Side-chain swaps in a minibinder against a histidine phosphatase family protein

The target is a histidine phosphatase family protein from an Actinomycetes bacterium.

Target sequence: MKFVLVRHGATEWSLSGRHTGRTDLPLLAQGRSQAESARPLVQAITAGCDAVALSSSPLIRAQETASIIVGAGKFDVDDRLREFDYGAYEGLTTPEIKAMVPDWTLWDGCPGGESMHHVVARVDAFLRDARARDVQVTVVFAHGHLLRILAARALDQPGSLGRHLALDTGSVSEIEDLRDGPAITRWNNCGR

Starting minibinder: GRRREYEYEADDIEELLRRFDLDPSRIRRFGNIYYYDNDNPNKRYLFYKRDGKVVLVVIVREDD

A model of the two together, with the target as the first chain:
Amino acid sequence: MKFVLVRHGATEWSLSGRHTGRTDLPLLAQGRSQAESARPLVQAITAGCDAVALSSSPLIRAQETASIIVGAGKFDVDDRLREFDYGAYEGLTTPEIKAMVPDWTLWDGCPGGESMHHVVARVDAFLRDARARDVQVTVVFAHGHLLRILAARALDQPGSLGRHLALDTGSVSEIEDLRDGPAITRWNNCGR
Amino acid sequence: GRRREYEYEADDIEELLRRFDLDPSRIRRFGNIYYYDNDNPNKRYLFYKRDGKVVLVVIVREDD
């Protein structure tokens, strides 16, 4: 199985550094351009594959990215690919949060939001179902925090490994189940 | 350090302030969050509203 991970393009809050969970913001023009730039790479990776599964987060920024890259094709919407629920920190920047909790990092979690355990559980369920499909490639359109955890879990690592896996808007990454185990074969490629 | 969170709920913030012996004059607001301005970086108090109630989150960092 090969996983192709696509982080949605830029939104108003991704540019301003605001944590965006369930707030359903659309792509900016720049975000649409990022998706257009990623299209040739995703098409090249999937070229010659007889069976490809396409899955998107339900949030509009991910679905818009998927629509631009997939074109006339179809994709499934999977609620398990939704971004981390940031709870009380929704819409705040890191400096704003650190004014209240000086040592806070994204990997510490958010009050009223999702736990790492809950995100890992829904990611593991998605990966199990995807690996059970009779397809060569699964393309995933989702979010920065979610995809970093998904990548860690696809490698049979703790979700916290995601803290070391930087991921930009509009980027394309690959994880492949090799003979010796799952491996990252491309990470955080911003297209050309 | 180990980080732990404890959640408490009440009908109003004053009940929680009394319960935890917190000085009301040290409460600050940022957007929809209220926090307790204290000098202890290892114990933080945040308040927010959820479903008509006030939620207090106590964030504690401990030495390993």

Every structure and every effect on binding described here comes from computation rather than experiment.

The first trial swaps phenylalanine 30 to isoleucine, in the binder's second strand, and is expected to help greatly. The starting design cannot be placed reliably on the target, whereas the variant settles with Ile30 against the target's helical Glu96 and Met100. A branched aliphatic side chain may fit this surface better than an aromatic ring. The variant becomes the current lead.

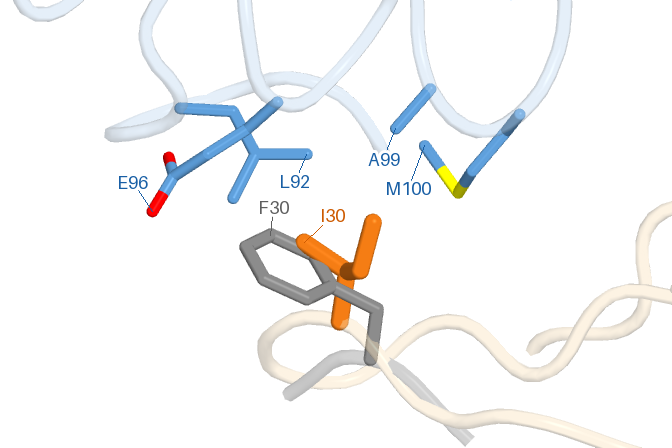
Phenylalanine 30 to isoleucine beside the target's Glu96 and Met100, with the old side chain gray, the new one orange and target residues blue. Dashes in these pictures mark polar contacts in a single prediction; the description keeps to bonds found in a majority of the models.

Swapping arginine 44 to methionine and isoleucine 59 to glutamine is expected to hurt badly. Arg44, in the fourth strand, hydrogen-bonds to the target's Met100 backbone and rests on Val101 and Pro102, while Ile59, in the fifth, also touches Val101. After the swaps the binder shifts: Gln59 meets the target's Pro111, which Met44 only grazes. Either the lost hydrogen bond or the lost nonpolar contact could be responsible.

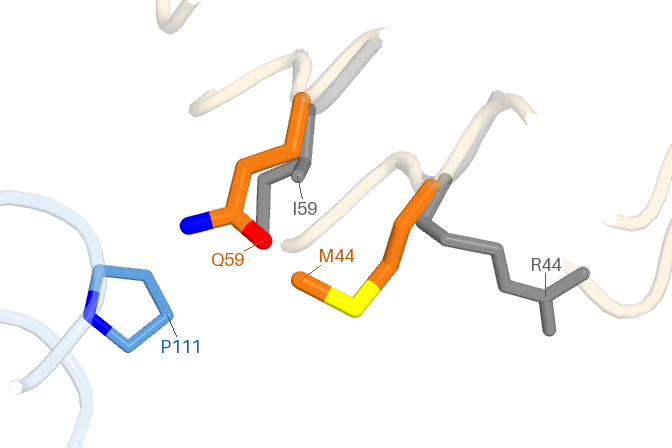
Arginine 44 to methionine and isoleucine 59 to glutamine near the target's Pro111, with the old binder superimposed on the new pose.

The next trial pairs isoleucine 30 to valine with tyrosine 35 to isoleucine, and is expected to hurt severely. Ile30 and the third strand's Tyr35 both lie against the target's Met100, and with smaller replacements no dependable pose emerges. The methionine may be left too exposed, though neither swap can be blamed alone.

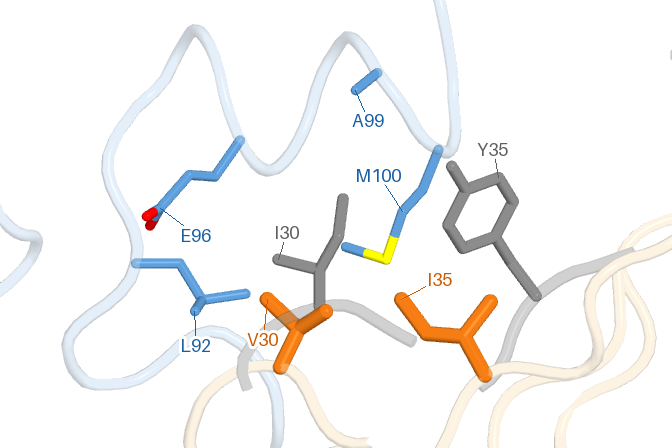
Isoleucine 30 to valine and tyrosine 35 to isoleucine by the target's Glu96 and Met100.

Arginine 3 to lysine, together with isoleucine 30 to leucine, is expected to hurt considerably. In the first strand, Lys3 forms a salt bridge with the target's Asp108 where Arg3 bonded to that residue's backbone. Leu30 keeps the target's Glu96 and Met100 and adds Leu92, while the binder's Arg44 slips off Val101. These modest changes do not readily explain so large a setback.

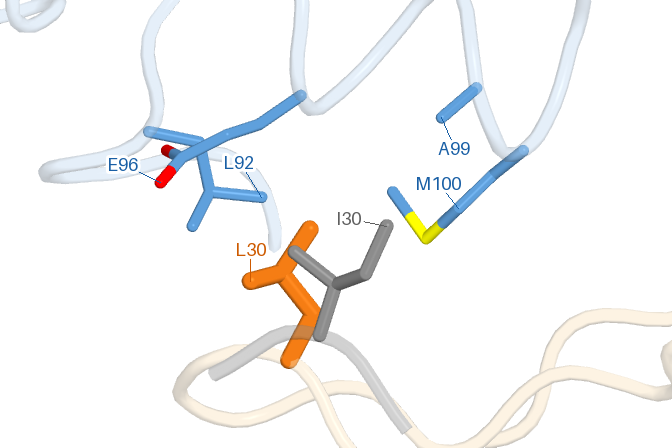
Isoleucine 30 to leucine among the target's Leu92, Glu96 and Met100.

When glutamate 5 goes to arginine and tyrosine 35 to methionine, the pair is expected to hurt a great deal. Glu5 only brushes the target's Asp108, Tyr35 covers Met100, and the variant has no credible placement. Losing the ring at position 35 is a possible cause, but so is reversing the charge on the first strand.

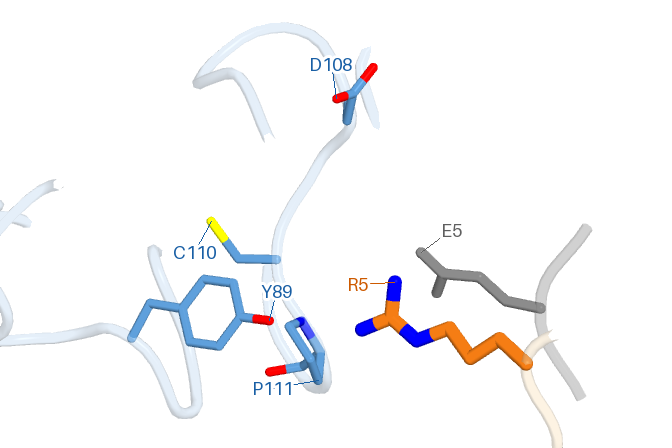
Glutamate 5 to arginine near the target's Asp108 and Pro111.

Arginine 44 to tyrosine with arginine 61 to glycine is expected to hurt. Tyr44 still rests on the target's Val101 and Pro102 but makes no hydrogen bond to Met100. Gly61, in the fifth strand, gives up a salt bridge with the target's Asp103, and the binder's Arg3 moves there from Asp108. Nonpolar contact alone seems not to replace what the arginines supply.

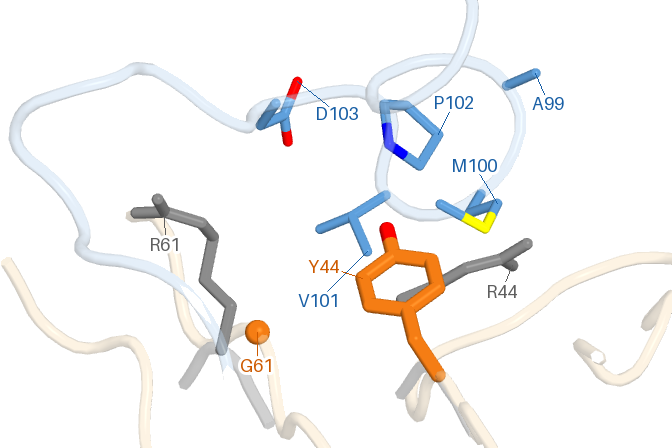
Arginine 44 to tyrosine and arginine 61 to glycine along the target's Met100 to Asp103.

Glycine 31 to arginine, in a binder loop, is expected to help. The glycine makes no lasting contact, but Arg31 lies along the target's Leu92, hydrogen-bonds to the Gly91 backbone and forms a salt bridge with Glu96. These gains apparently outweigh the nearby positive charge of the target's Arg18 and a lost bond from the binder's Tyr48 to the Gly112 backbone. The swap joins the current lead.

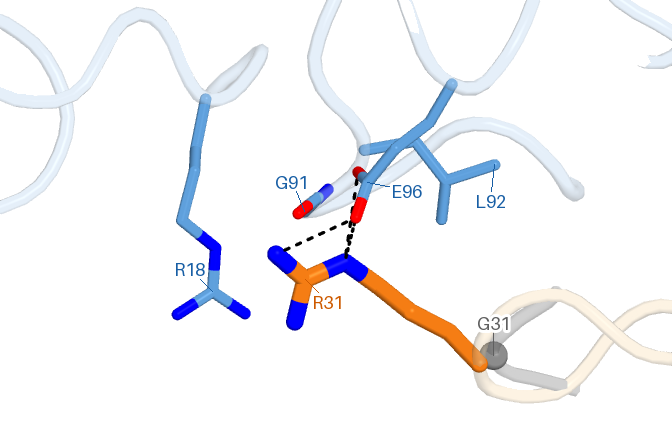
Glycine 31 to arginine with the target's Arg18, Gly91, Leu92 and Glu96.

A trial combining tyrosine 35 to phenylalanine and arginine 44 to aspartate is expected to hurt markedly. Phe35 stays on the target's Met100, but Asp44 loses the backbone bond there and brings negative charge close to Asp103. The binder's Arg31 also loses its bond to Gly91. Repulsion makes the aspartate the likelier cause, although the swaps are not tested separately.

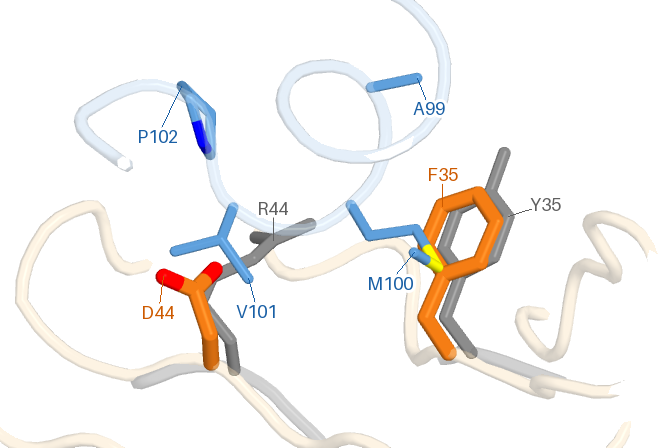
Arginine 44 to aspartate and tyrosine 35 to phenylalanine beside the target's Met100, Val101 and Pro102.

Asparagine 32 to histidine and tyrosine 36 to leucine are together expected to help. His32, in the binder's loop, reaches the target's Ala88 backbone with a hydrogen bond that the asparagine lacked. Position 36 has no persistent target contact before or after, so the new bond is the visible explanation, though an indirect contribution from Leu36 remains possible. Both swaps pass into the current lead.

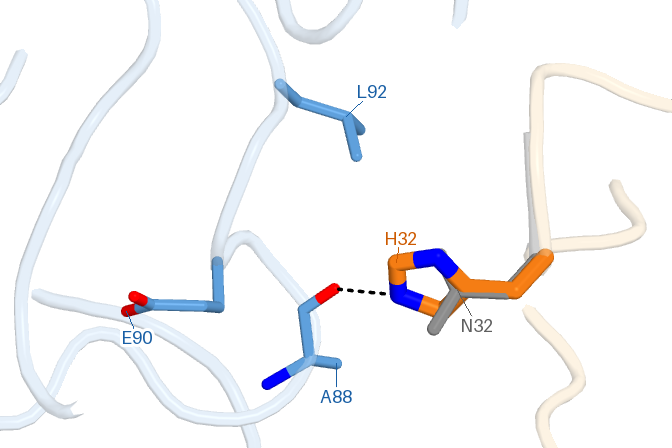
Asparagine 32 to histidine near the target's Ala88, Glu90 and Leu92.

Isoleucine 33 to tyrosine is expected to hurt severely. From the third strand, Ile33 nestles against the target's Ala88, Tyr89 and Met100, and with tyrosine the binder can no longer be placed with confidence. The site probably lacks room for a long ring with a polar tip.

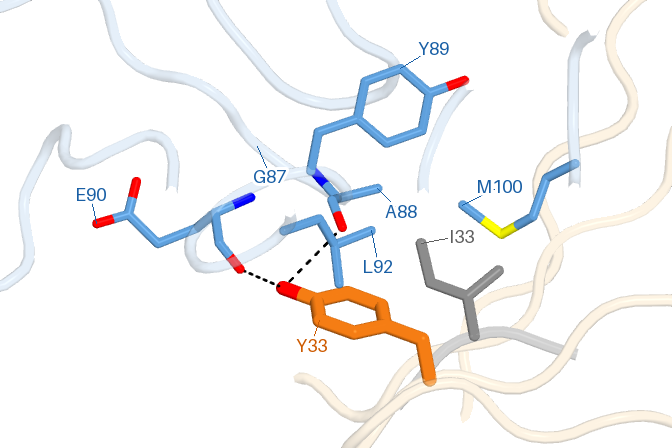
Isoleucine 33 to tyrosine among the target's Ala88, Tyr89 and Met100.

Returning histidine 32 to asparagine while swapping arginine 44 to isoleucine is expected to hurt greatly. The binder repositions, with Asn32 bonding to the target's Met100 backbone instead of Ala88, and Ile44 leaving Met100, Val101 and Pro102 for Gly87, Ala88 and Gly112. This suggests that the replaced side chains help hold the binder in register.

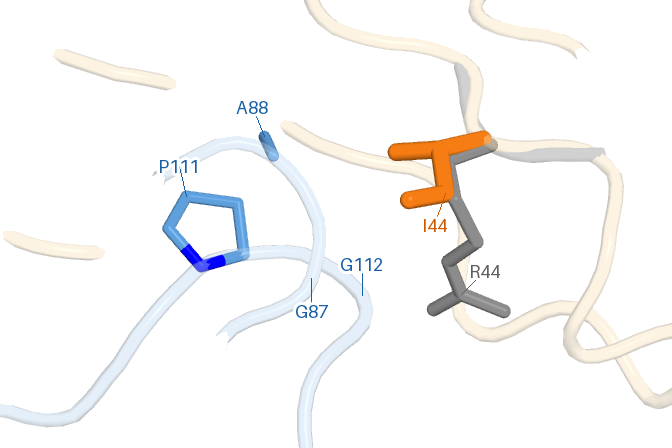
Arginine 44 to isoleucine by the target's Gly87, Ala88 and Gly112, with the old binder superimposed on the new pose.

Isoleucine 30 to leucine, now with leucine 46 to phenylalanine, is expected to hurt substantially. Leu30 retains the target's Glu96 and Met100. Phe46, in the fourth strand, keeps Tyr89 and Met100 but trades Val101 for Pro111, while the binder's Ile33 loses Met100. The ring may crowd this patch, yet Leu30 also features in an earlier setback and could share the blame.

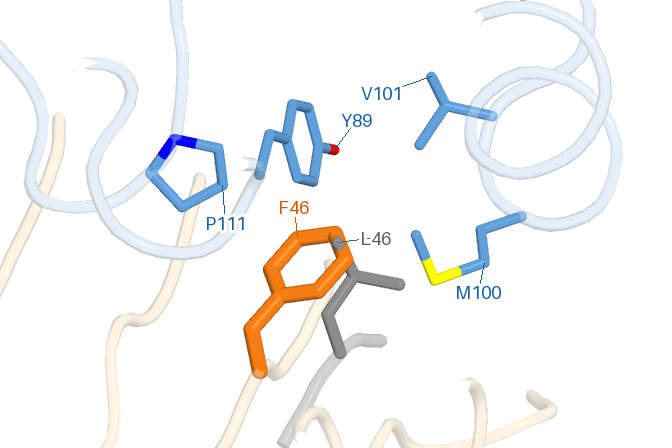
Leucine 46 to phenylalanine with the target's Tyr89, Met100, Val101 and Pro111.

Swapping arginine 3 to isoleucine and isoleucine 59 to leucine is expected to help. Ile3 stays against the target's Asp108 without the arginine's salt bridge, and Leu59 touches Pro111 as well as Val101. The binder's Pro41 now meets Pro102, and its Arg61 exchanges the Asp103 salt bridge for hydrogen bonds to the Pro102 and Asp103 backbone. A closer fit along these target loops may explain the gain, and both swaps enter the current lead.

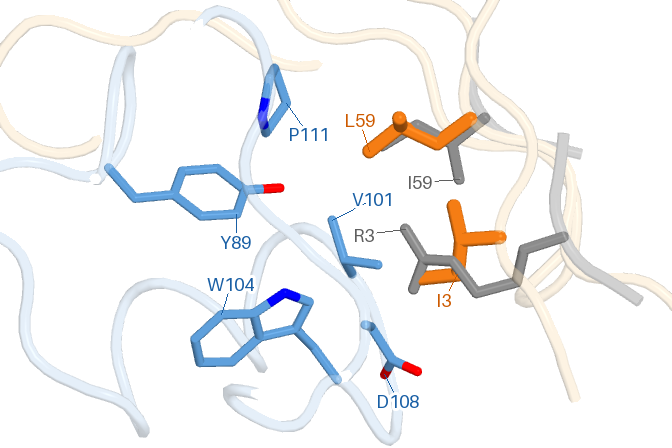
Arginine 3 to isoleucine and isoleucine 59 to leucine near the target's Val101, Asp108 and Pro111.

Arginine 31 to glutamine is expected to hurt. Gln31 still touches the target's Leu92 and hydrogen-bonds to Glu96, but the salt bridge and the Gly91 backbone bond are gone. A neutral amide appears to be only a partial substitute.

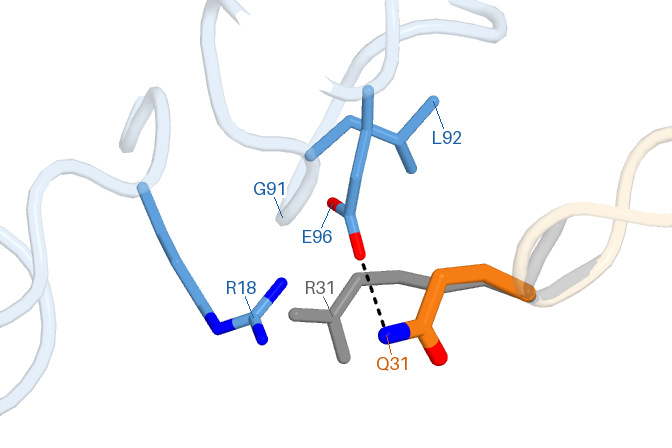
Arginine 31 to glutamine beside the target's Gly91, Leu92 and Glu96.

Arginine 31 to phenylalanine is expected to hurt badly. The ring lies against the target's Leu92 and Glu96 but offers neither charge nor a hydrogen bond. Its larger penalty compared with glutamine suggests that polar bonding matters more here than bulk.

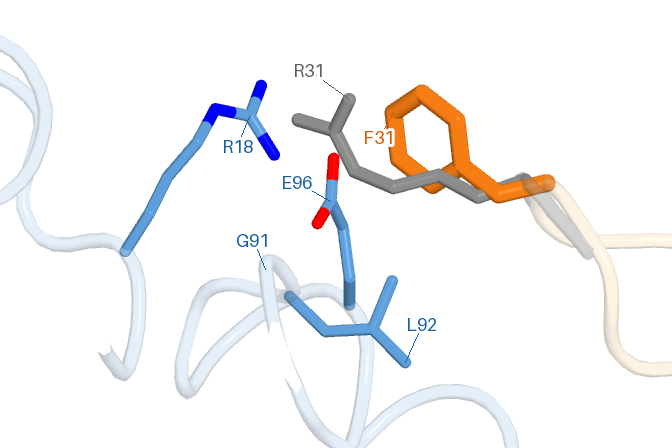
Arginine 31 to phenylalanine beside the target's Gly91, Leu92 and Glu96.

Isoleucine 3 to tryptophan, combined with arginine 31 to glycine, is expected to hurt heavily. Trp3 adds the target's Val101 to its Asp108 contact, but Gly31 abandons all of the arginine's interactions. The binder's Pro41 also leaves Pro102, and Leu59 leaves Pro111. Removing Arg31 probably explains part of the loss, and the bulky tryptophan may add to it.

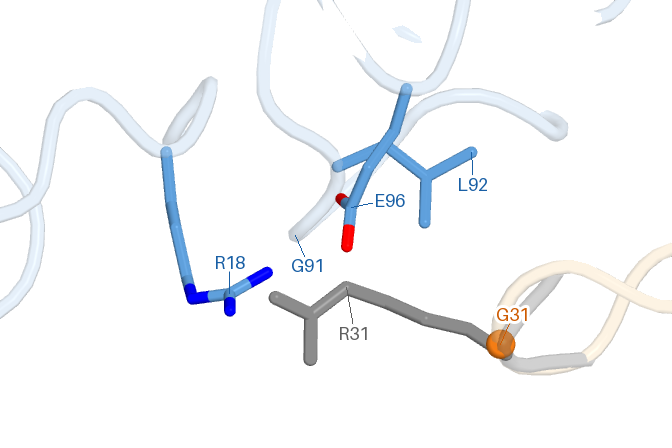
Arginine 31 to glycine near the target's Arg18, Gly91, Leu92 and Glu96.

The best design overall carries Ile3, Ile30, Arg31, His32, Leu36 and Leu59. It has a confidently modelled interface and is predicted to bind far better than the starting design.

Final minibinder: GRIREYEYEADDIEELLRRFDLDPSRIRRIRHIYYLDNDNPNKRYLFYKRDGKVVLVVLVREDD

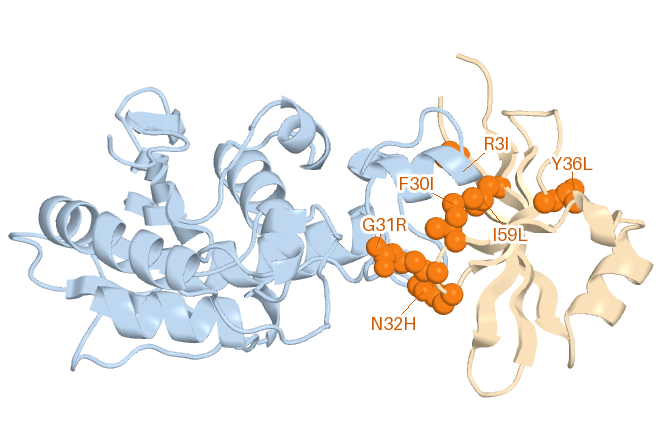
The whole final complex, with the target pale blue, the binder pale orange and side chains that differ from the start as orange spheres.

For this target, the predictions favor nonpolar cover around Met100, supplied by the binder's Ile30, Ile33, Tyr35 and Leu46, with Leu59 bridging the target's Val101 and Pro111 and Ile3 resting on Asp108. Around that patch they favor hydrogen-bond donors that reach the target's backbone: Arg31 for Gly91, His32 for Ala88, Arg44 for Met100, and Arg61 for Pro102 and Asp103. In the final model, Arg31 and Arg61 also pair with the target's acidic Glu96 and Asp108, respectively.

Single swaps argue against phenylalanine at binder position 30, tyrosine at 33 and uncharged residues at 31. Paired swaps, less conclusively, argue against leucine or valine at 30, a nonaromatic residue at 35, a ring at 46, and replacing Arg44, particularly with an acid that would face the target's Asp103.